Designing a Minibinder Against a Fungal Thioesterase Domain

An exposed β-strand poses a double chemical problem: its backbone needs hydrogen-bond partners, while the greasy side chains around it need cover from water. The target here, a thioesterase domain-containing protein from Agaricomycetes, presents such a strand to a 70-residue minibinder. All structures and outcomes below are computed predictions, untested by experiment.

Target sequence: MPTFNTENKKQRQRSDYPFFLSYRTRWSDNDQYAHVNNAVYYHLFDAVVNTYLIERCGLDPTKSEHIGLVVSSFCEFFSPLSFPDVLDLGLRVTKLGKSSVTYEVGVFKARTPDMDSGSEKTDSQSSPALDAPAAVGGYTHVFVDNTSRRSITMGDRMRSGLMRLTQADSGRASKL

Starting binder: DDDLEEVEEEVEIEVGGHTILLKLQALVDRRTGRLRAFRIEVSDRSGADDADVPVARERAHRAFIARYLR

Folding the sequences together gives this model.
Amino acid sequence: MPTFNTENKKQRQRSDYPFFLSYRTRWSDNDQYAHVNNAVYYHLFDAVVNTYLIERCGLDPTKSEHIGLVVSSFCEFFSPLSFPDVLDLGLRVTKLGKSSVTYEVGVFKARTPDMDSGSEKTDSQSSPALDAPAAVGGYTHVFVDNTSRRSITMGDRMRSGLMRLTQADSGRASKL
Amino acid sequence: DDDLEEVEEEVEIEVGGHTILLKLQALVDRRTGRLRAFRIEVSDRSGADDADVPVARERAHRAFIARYLR
Repeated sequence: MPTFNTENKKQRQRSDYPFFLSYRTRWSDNDQYAHVNNAVYYHLFDAVVNTYLIERCGLDPTKSEHIGLVVSSFCEFFSPLSFPDVLDLGLRVTKLGKSSVTYEVGVFKARTPDMDSGSEKTDSQSSPALDAPAAVGGYTHVFVDNTSRRSITMGDRMRSGLMRLTQADSGRASKL
Repeated sequence: DDDLEEVEEEVEIEVGGHTILLKLQALVDRRTGRLRAFRIEVSDRSGADDADVPVARERAHRAFIARYLR
């Protein structure tokens, strides 16, 4: 039975994600109801995932011997976002196979920078609402050889970079 | 919540001469029509090449999200 585990994902914290990308929403991200369009969330996932792959996993976007292709996706929406929100996109890996990886992206609304203005702060400056994710989603890559069009085992540099995003080993590795 | 409806659909996408079946699952707010959760995954690739599966998912995703613009 498919289960949307919204109660579990709603409890994600920023500390659950080892890597973050800041994203400033654009006017065109809003739909006619003044909220970030659902299609934009998939683009957010691509932004943080591919940034990580390029910066930390050796992906060269101009070479495509082995490419990650999306075979499944999901998103759970907890609160609306809208222009001009600034978003903090947290990335982790929940499953890492030989040729596949499942990413989870926590979408958090960034704190409004009000601390340097000297103006009086409002009670809305308290953190709890901004510490909860507005959405949690993600997708699964399968790495495919561009010529044979078949899945392949990911290379060591890719795997090592992705392993840094796993939650399963971080708790054990951090104990002293 | 009494206002939330679970929806499950299968769609067929033809890629490279193969029919790929995808399962789409959603949680929808009945009062507003707003999407609260979704998941899209392949249920039957019917012998399609590995590289064709993501094409089918992308087409299904675009069509599905367009139905729930909010």

The binder's third strand pairs with the target, the backbones of R36, F38 and I40 bonding to target F77, C75 and S73. The binder's helix lies across target L69, V70, V71 and Y42. Each mutant is made from the best design so far, called the parent. Residues belong to the binder unless marked as the target's.

1. R70→H changes the terminal residue, which rests against target Y33. The mutation is predicted to be harmless, and the parent stays. Histidine meets the same ring, suggesting that this contact does not require arginine.

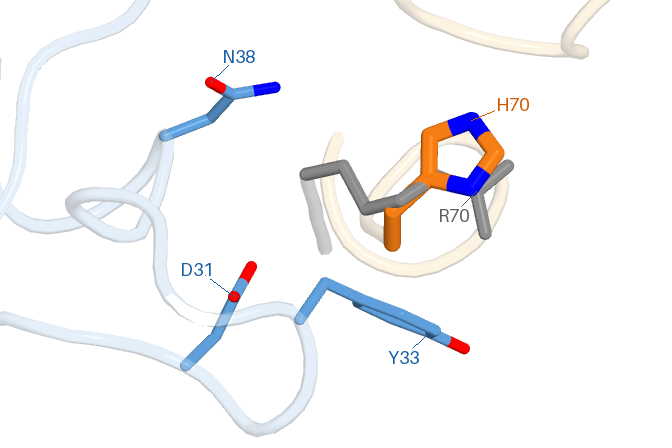
R70→H near target D31, Y33 and N38, with the old side chain gray, the new one orange and target residues blue. Each close-up shows one of several predicted models, with close polar atoms joined by dashes; the text goes by what most predictions agree on, which may be fewer bonds.

2. R36→N and I40→V alter third-strand residues whose backbones bond to target F77 and S73. Predicted binding hardly changes, and neither mutation is kept. Both bonds survive, as is reasonable for interactions made by the main chain.

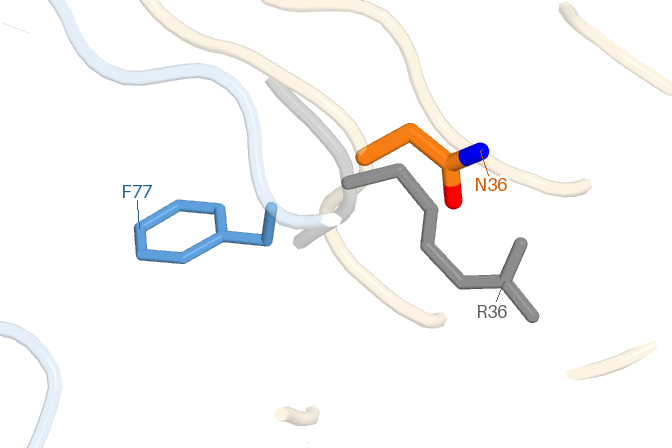
R36→N beside target F77.

3. R39→E reverses the charge of a third-strand residue lying against target F74 and near the positive target K9. This is predicted to diminish binding and is discarded. Glutamate touches target F4 and F74, but F38 loses target F74 and R57 loses target Y42. Those losses may outweigh any relief of charge repulsion.

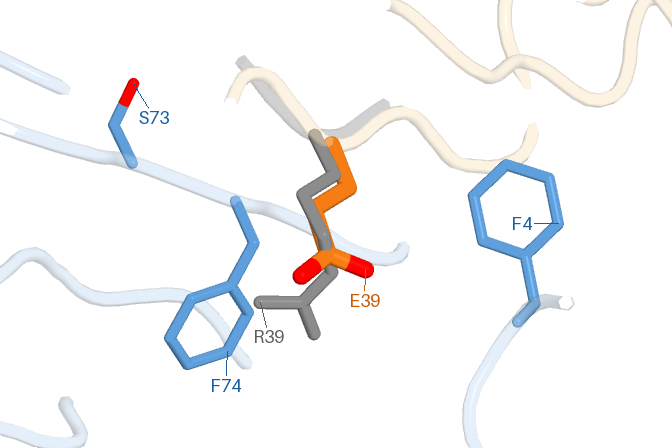
R39→E with target F4, S73 and F74.

4. Q25→V, on the second strand, and R39→L put hydrophobic groups where the old residues touch target F4 and F74, respectively. The pair is predicted to be harmful, so the parent stands. Valine keeps target F4 and both new residues reach target T3, but leucine leaves target F74. That departure may matter, although neither mutation is tested alone.

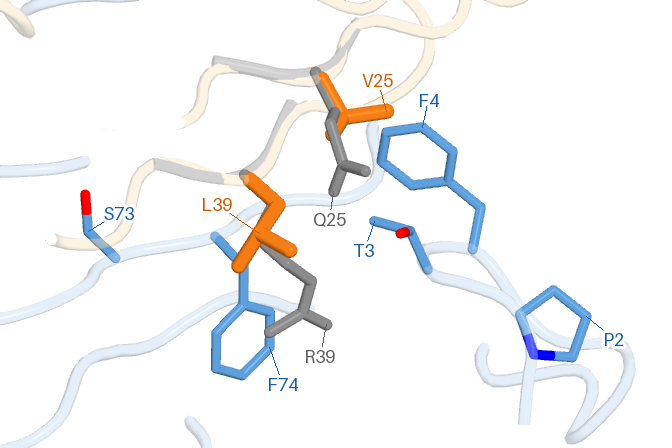
Q25→V and R39→L with target T3, F4 and F74.

5. P54→F and R57→K both fall in the helix. Proline contacts target L69, V70 and V71, while arginine hydrogen-bonds to target Y42, S73 and the V70 backbone. Together the mutations are predicted to diminish binding, and the mutant is set aside. Phenylalanine meets target D46 and V70, while lysine only grazes the target strand. Its single amino group probably cannot replace arginine's branched array of donors.

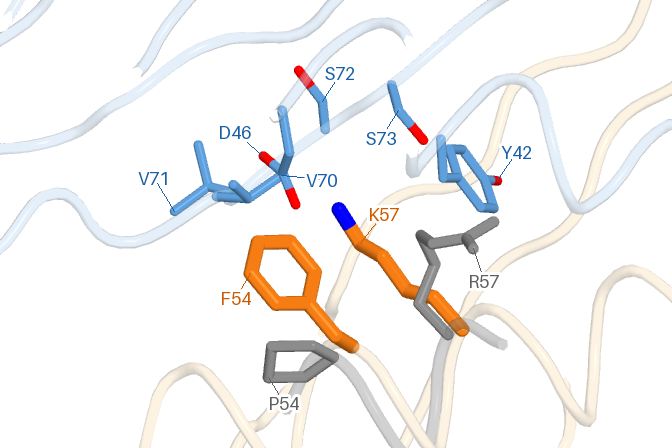
P54→F and R57→K near target Y42, D46, V70 and S73, with the old binder overlaid on the new pose.

6. R34→K and R70→H replace loop arginines, one hydrogen-bonded to target H35 and the other against target Y33. The predicted effect is neutral, leaving the parent in place. Both contacts fade, which suggests that neither contributes much.

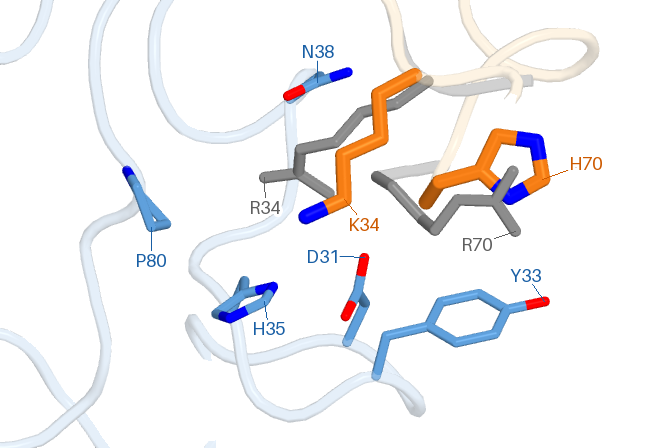
R34→K and R70→H with target Y33, H35 and P80.

7. E41→M changes a third-strand residue that skims target V71 and S72, and L69→R a tail residue that skims target D31, N37 and N38. The pair is predicted to be harmless but is not adopted. Methionine remains marginal, and arginine reaches target Y33, apparently to little advantage.

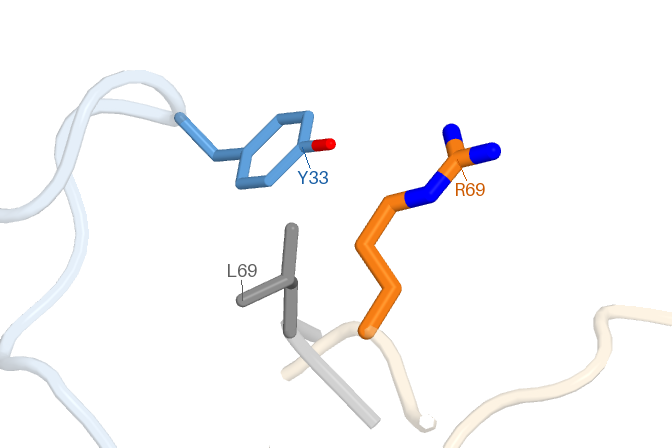
L69→R beside target Y33, with the old binder overlaid on the new pose.

8. F38→W enlarges a third-strand ring touching target F74, C75 and F77, while I65→V trims a helix residue against target N38 and A39. Modelled binding is about the same, and the parent remains. Both keep their partners, and tryptophan adds target S73. Position 38 seems to have room for a larger aromatic group.

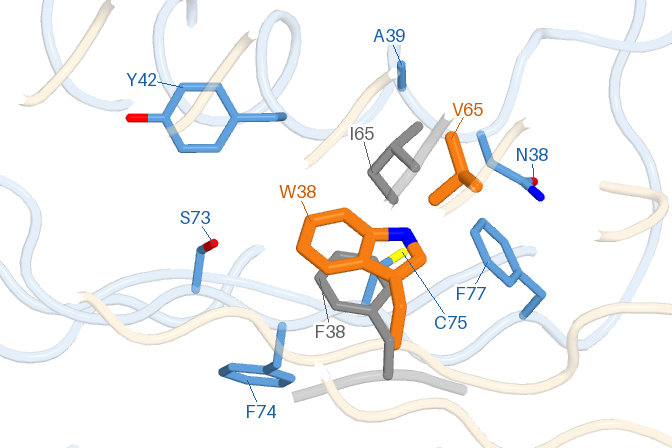
F38→W and I65→V with target N38, A39, S73, F74, C75 and F77.

9. P54→F now comes alone, replacing the proline against target L69, V70 and V71. It is predicted to boost binding, and this mutant becomes the parent. The ring covers target L69 and V70, while D50 gains contact with target V142 and E58 hydrogen-bonds to target Y42. A large hydrophobic group plausibly suits this aliphatic patch, and removing proline may ease the helix. The result points to R57→K as the liability in mutant 5.

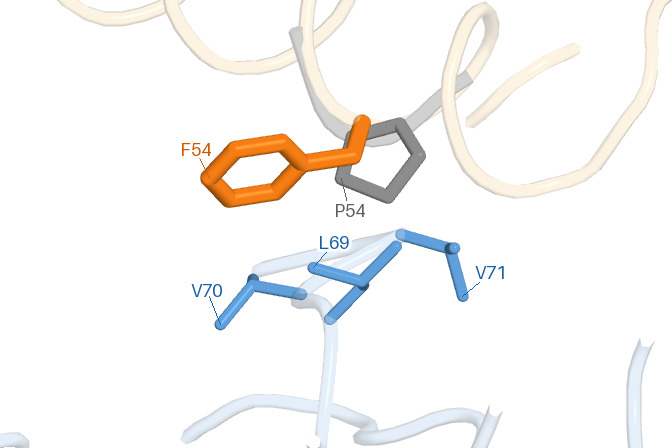
P54→F with target L69, V70 and V71.

10. F38→L removes the ring against target F74, C75 and F77, and R39→N shortens its neighbor on target F74. The combination is predicted to be very harmful and is dropped. Leucine keeps the backbone bond to target C75 and adds one to target Y42, but the ring's packing is gone. Asparagine shifts to target T3 and F4, and R57 and E58 lose their bonds to target Y42. The disturbance appears to spread from strand to helix, though either mutation could be responsible.

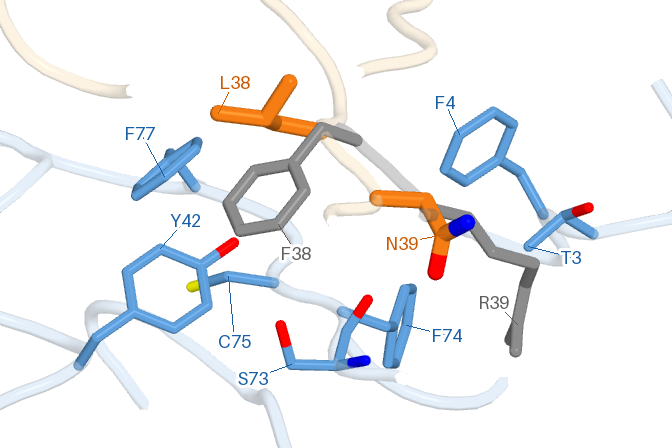
F38→L and R39→N with target F4, Y42, F74, C75 and F77.

11. D50→E lengthens a helix residue touching target V142, and R70→N replaces an arginine that now only brushes target D31 and Y33. These mutations are predicted to be helpful, and both enter the parent. Glutamate spans target V142 and V144, H61 gains a hydrogen bond to target S73, and asparagine stays peripheral. The extra methylene may improve packing, but its effect is not isolated.

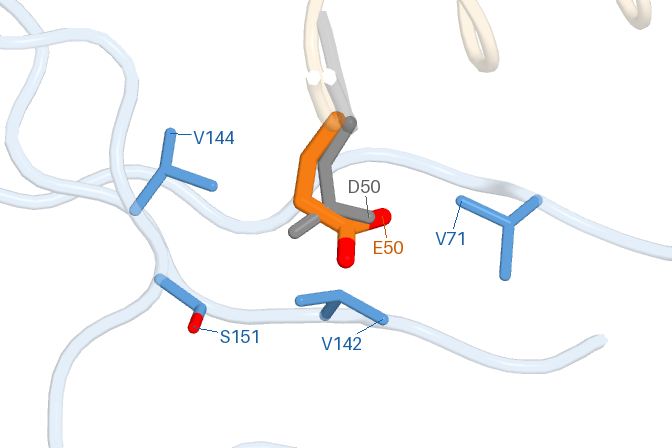
D50→E with target V71, V142, V144 and S151.

12. R36→W and L69→F introduce rings at a residue backbone-bonded to target F77 and one now resting on target N38. The mutant is predicted to diminish binding and is not retained. Both interactions persist, while F38 loses a contact with target S73. The contacts offer no clear explanation.

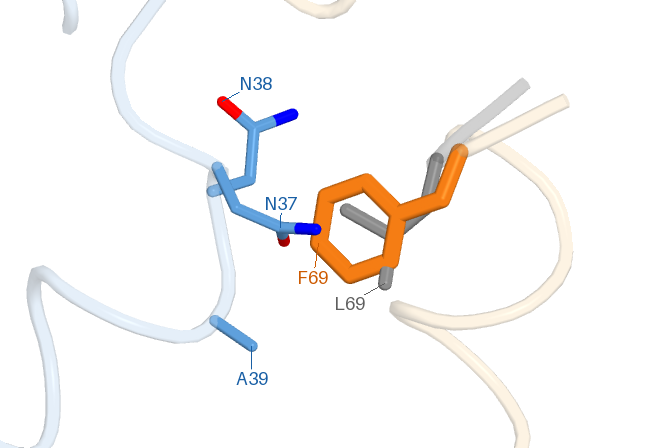
L69→F with target N37, N38 and A39.

13. F54→Y adds a hydroxyl to the ring covering target L69 and V70. The addition is predicted to be harmless, and phenylalanine stays. Tyrosine has the same partners, so the shared ring is probably what counts.

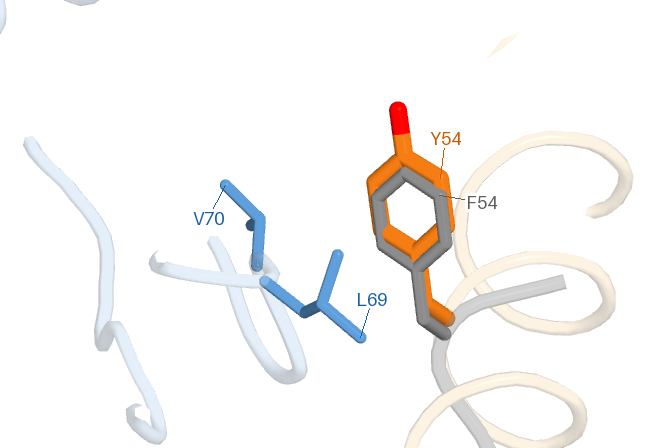
F54→Y with target L69 and V70.

14. F38→V and F54→A remove two rings, one against target S73, F74, C75 and F77, the other against target L69 and V70. Their removal is predicted to be harmful, and the parent keeps both. Valine holds the backbone bond but packs only against target F77, and alanine has no lasting contact. A new backbone bond from V42 to target V71 apparently cannot repay the lost hydrophobic cover.

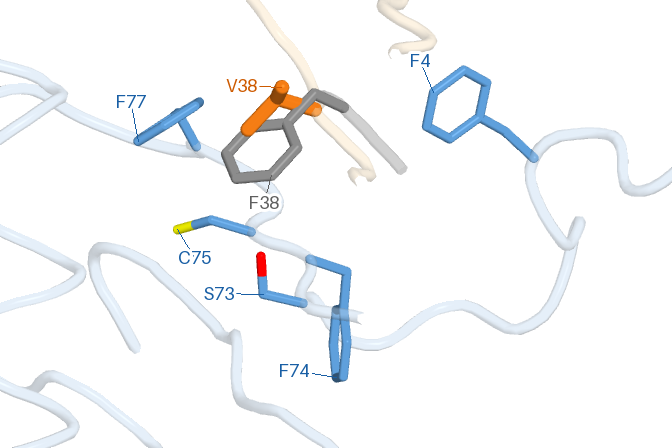
F38→V with target S73, F74, C75 and F77.

15. R36→L and L69→P revisit the strand residue bonded to target F77 and the tail residue against target N38. The pair is predicted to boost binding and is carried forward. Leucine preserves the strand bond, and proline makes a backbone hydrogen bond with target N38. Proline may hold the tail in a suitable shape, although the credit cannot be divided.

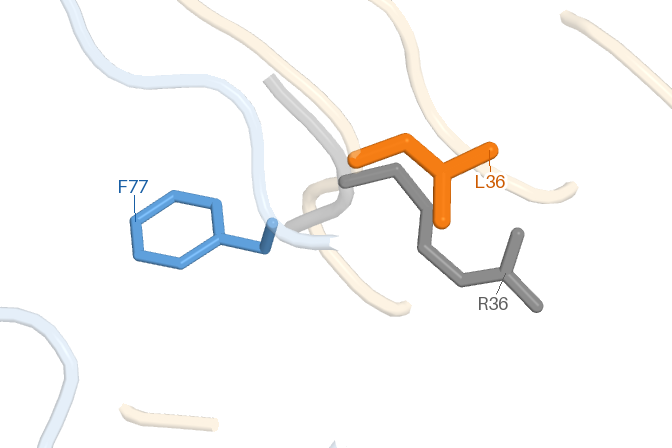
R36→L beside target F77.

16. A26→Q changes a second-strand residue grazing target F4, and E50→R reverses the charge against target V142, V144 and S151. This mutant is predicted to diminish binding sharply and is rejected. Glutamine remains marginal, while arginine moves to target I67 and L69, and F54 loses target L69 and V70. Arginine displacing the helix is a plausible cause, though it is not tested alone.

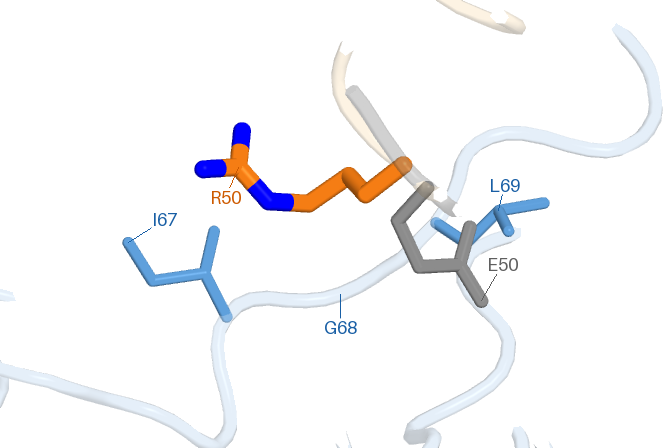
E50→R with target I67, G68 and L69, with the old binder overlaid on the new pose.

The best design is mutant 15, carrying R36→L, D50→E, P54→F, L69→P and R70→N. It is predicted to bind far better than the starting design, with a confidently modelled interface.

Final binder: DDDLEEVEEEVEIEVGGHTILLKLQALVDRRTGRLLAFRIEVSDRSGADEADVFVARERAHRAFIARYPN

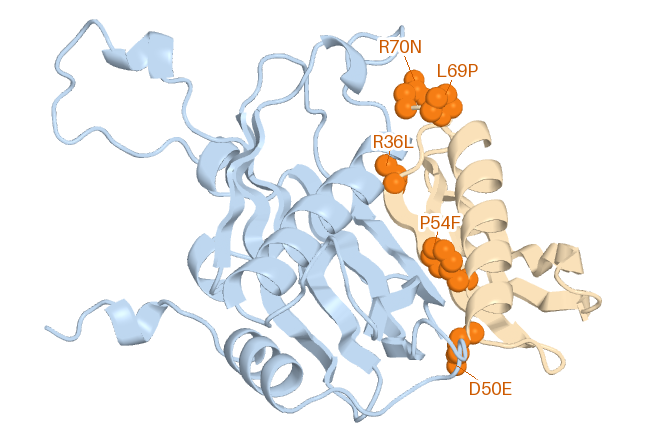
The final complex, with the target pale blue, the binder pale orange and side chains that differ from the start as orange spheres.

For this target, the predictions favor a paired strand supported by a well-packed helix. Positions 36, 38 and 40 supply backbone bonds, and position 38 also favors an aromatic side chain. Position 54 favors phenylalanine or tyrosine over target L69 and V70, and position 57 appears to need arginine to bridge target Y42 and S73. Glutamate at 50, against target V142 and V144, and proline at 69, beside target N38, are favored, though each arrives with a second mutation. Positions 34 and 70 are tolerant. The predictions argue against glutamate at 39 and, on the evidence of double mutants, against other replacements of R39, shrinking the rings at 38 and 54, arginine at 50, and aromatic groups at 36 and 69 together.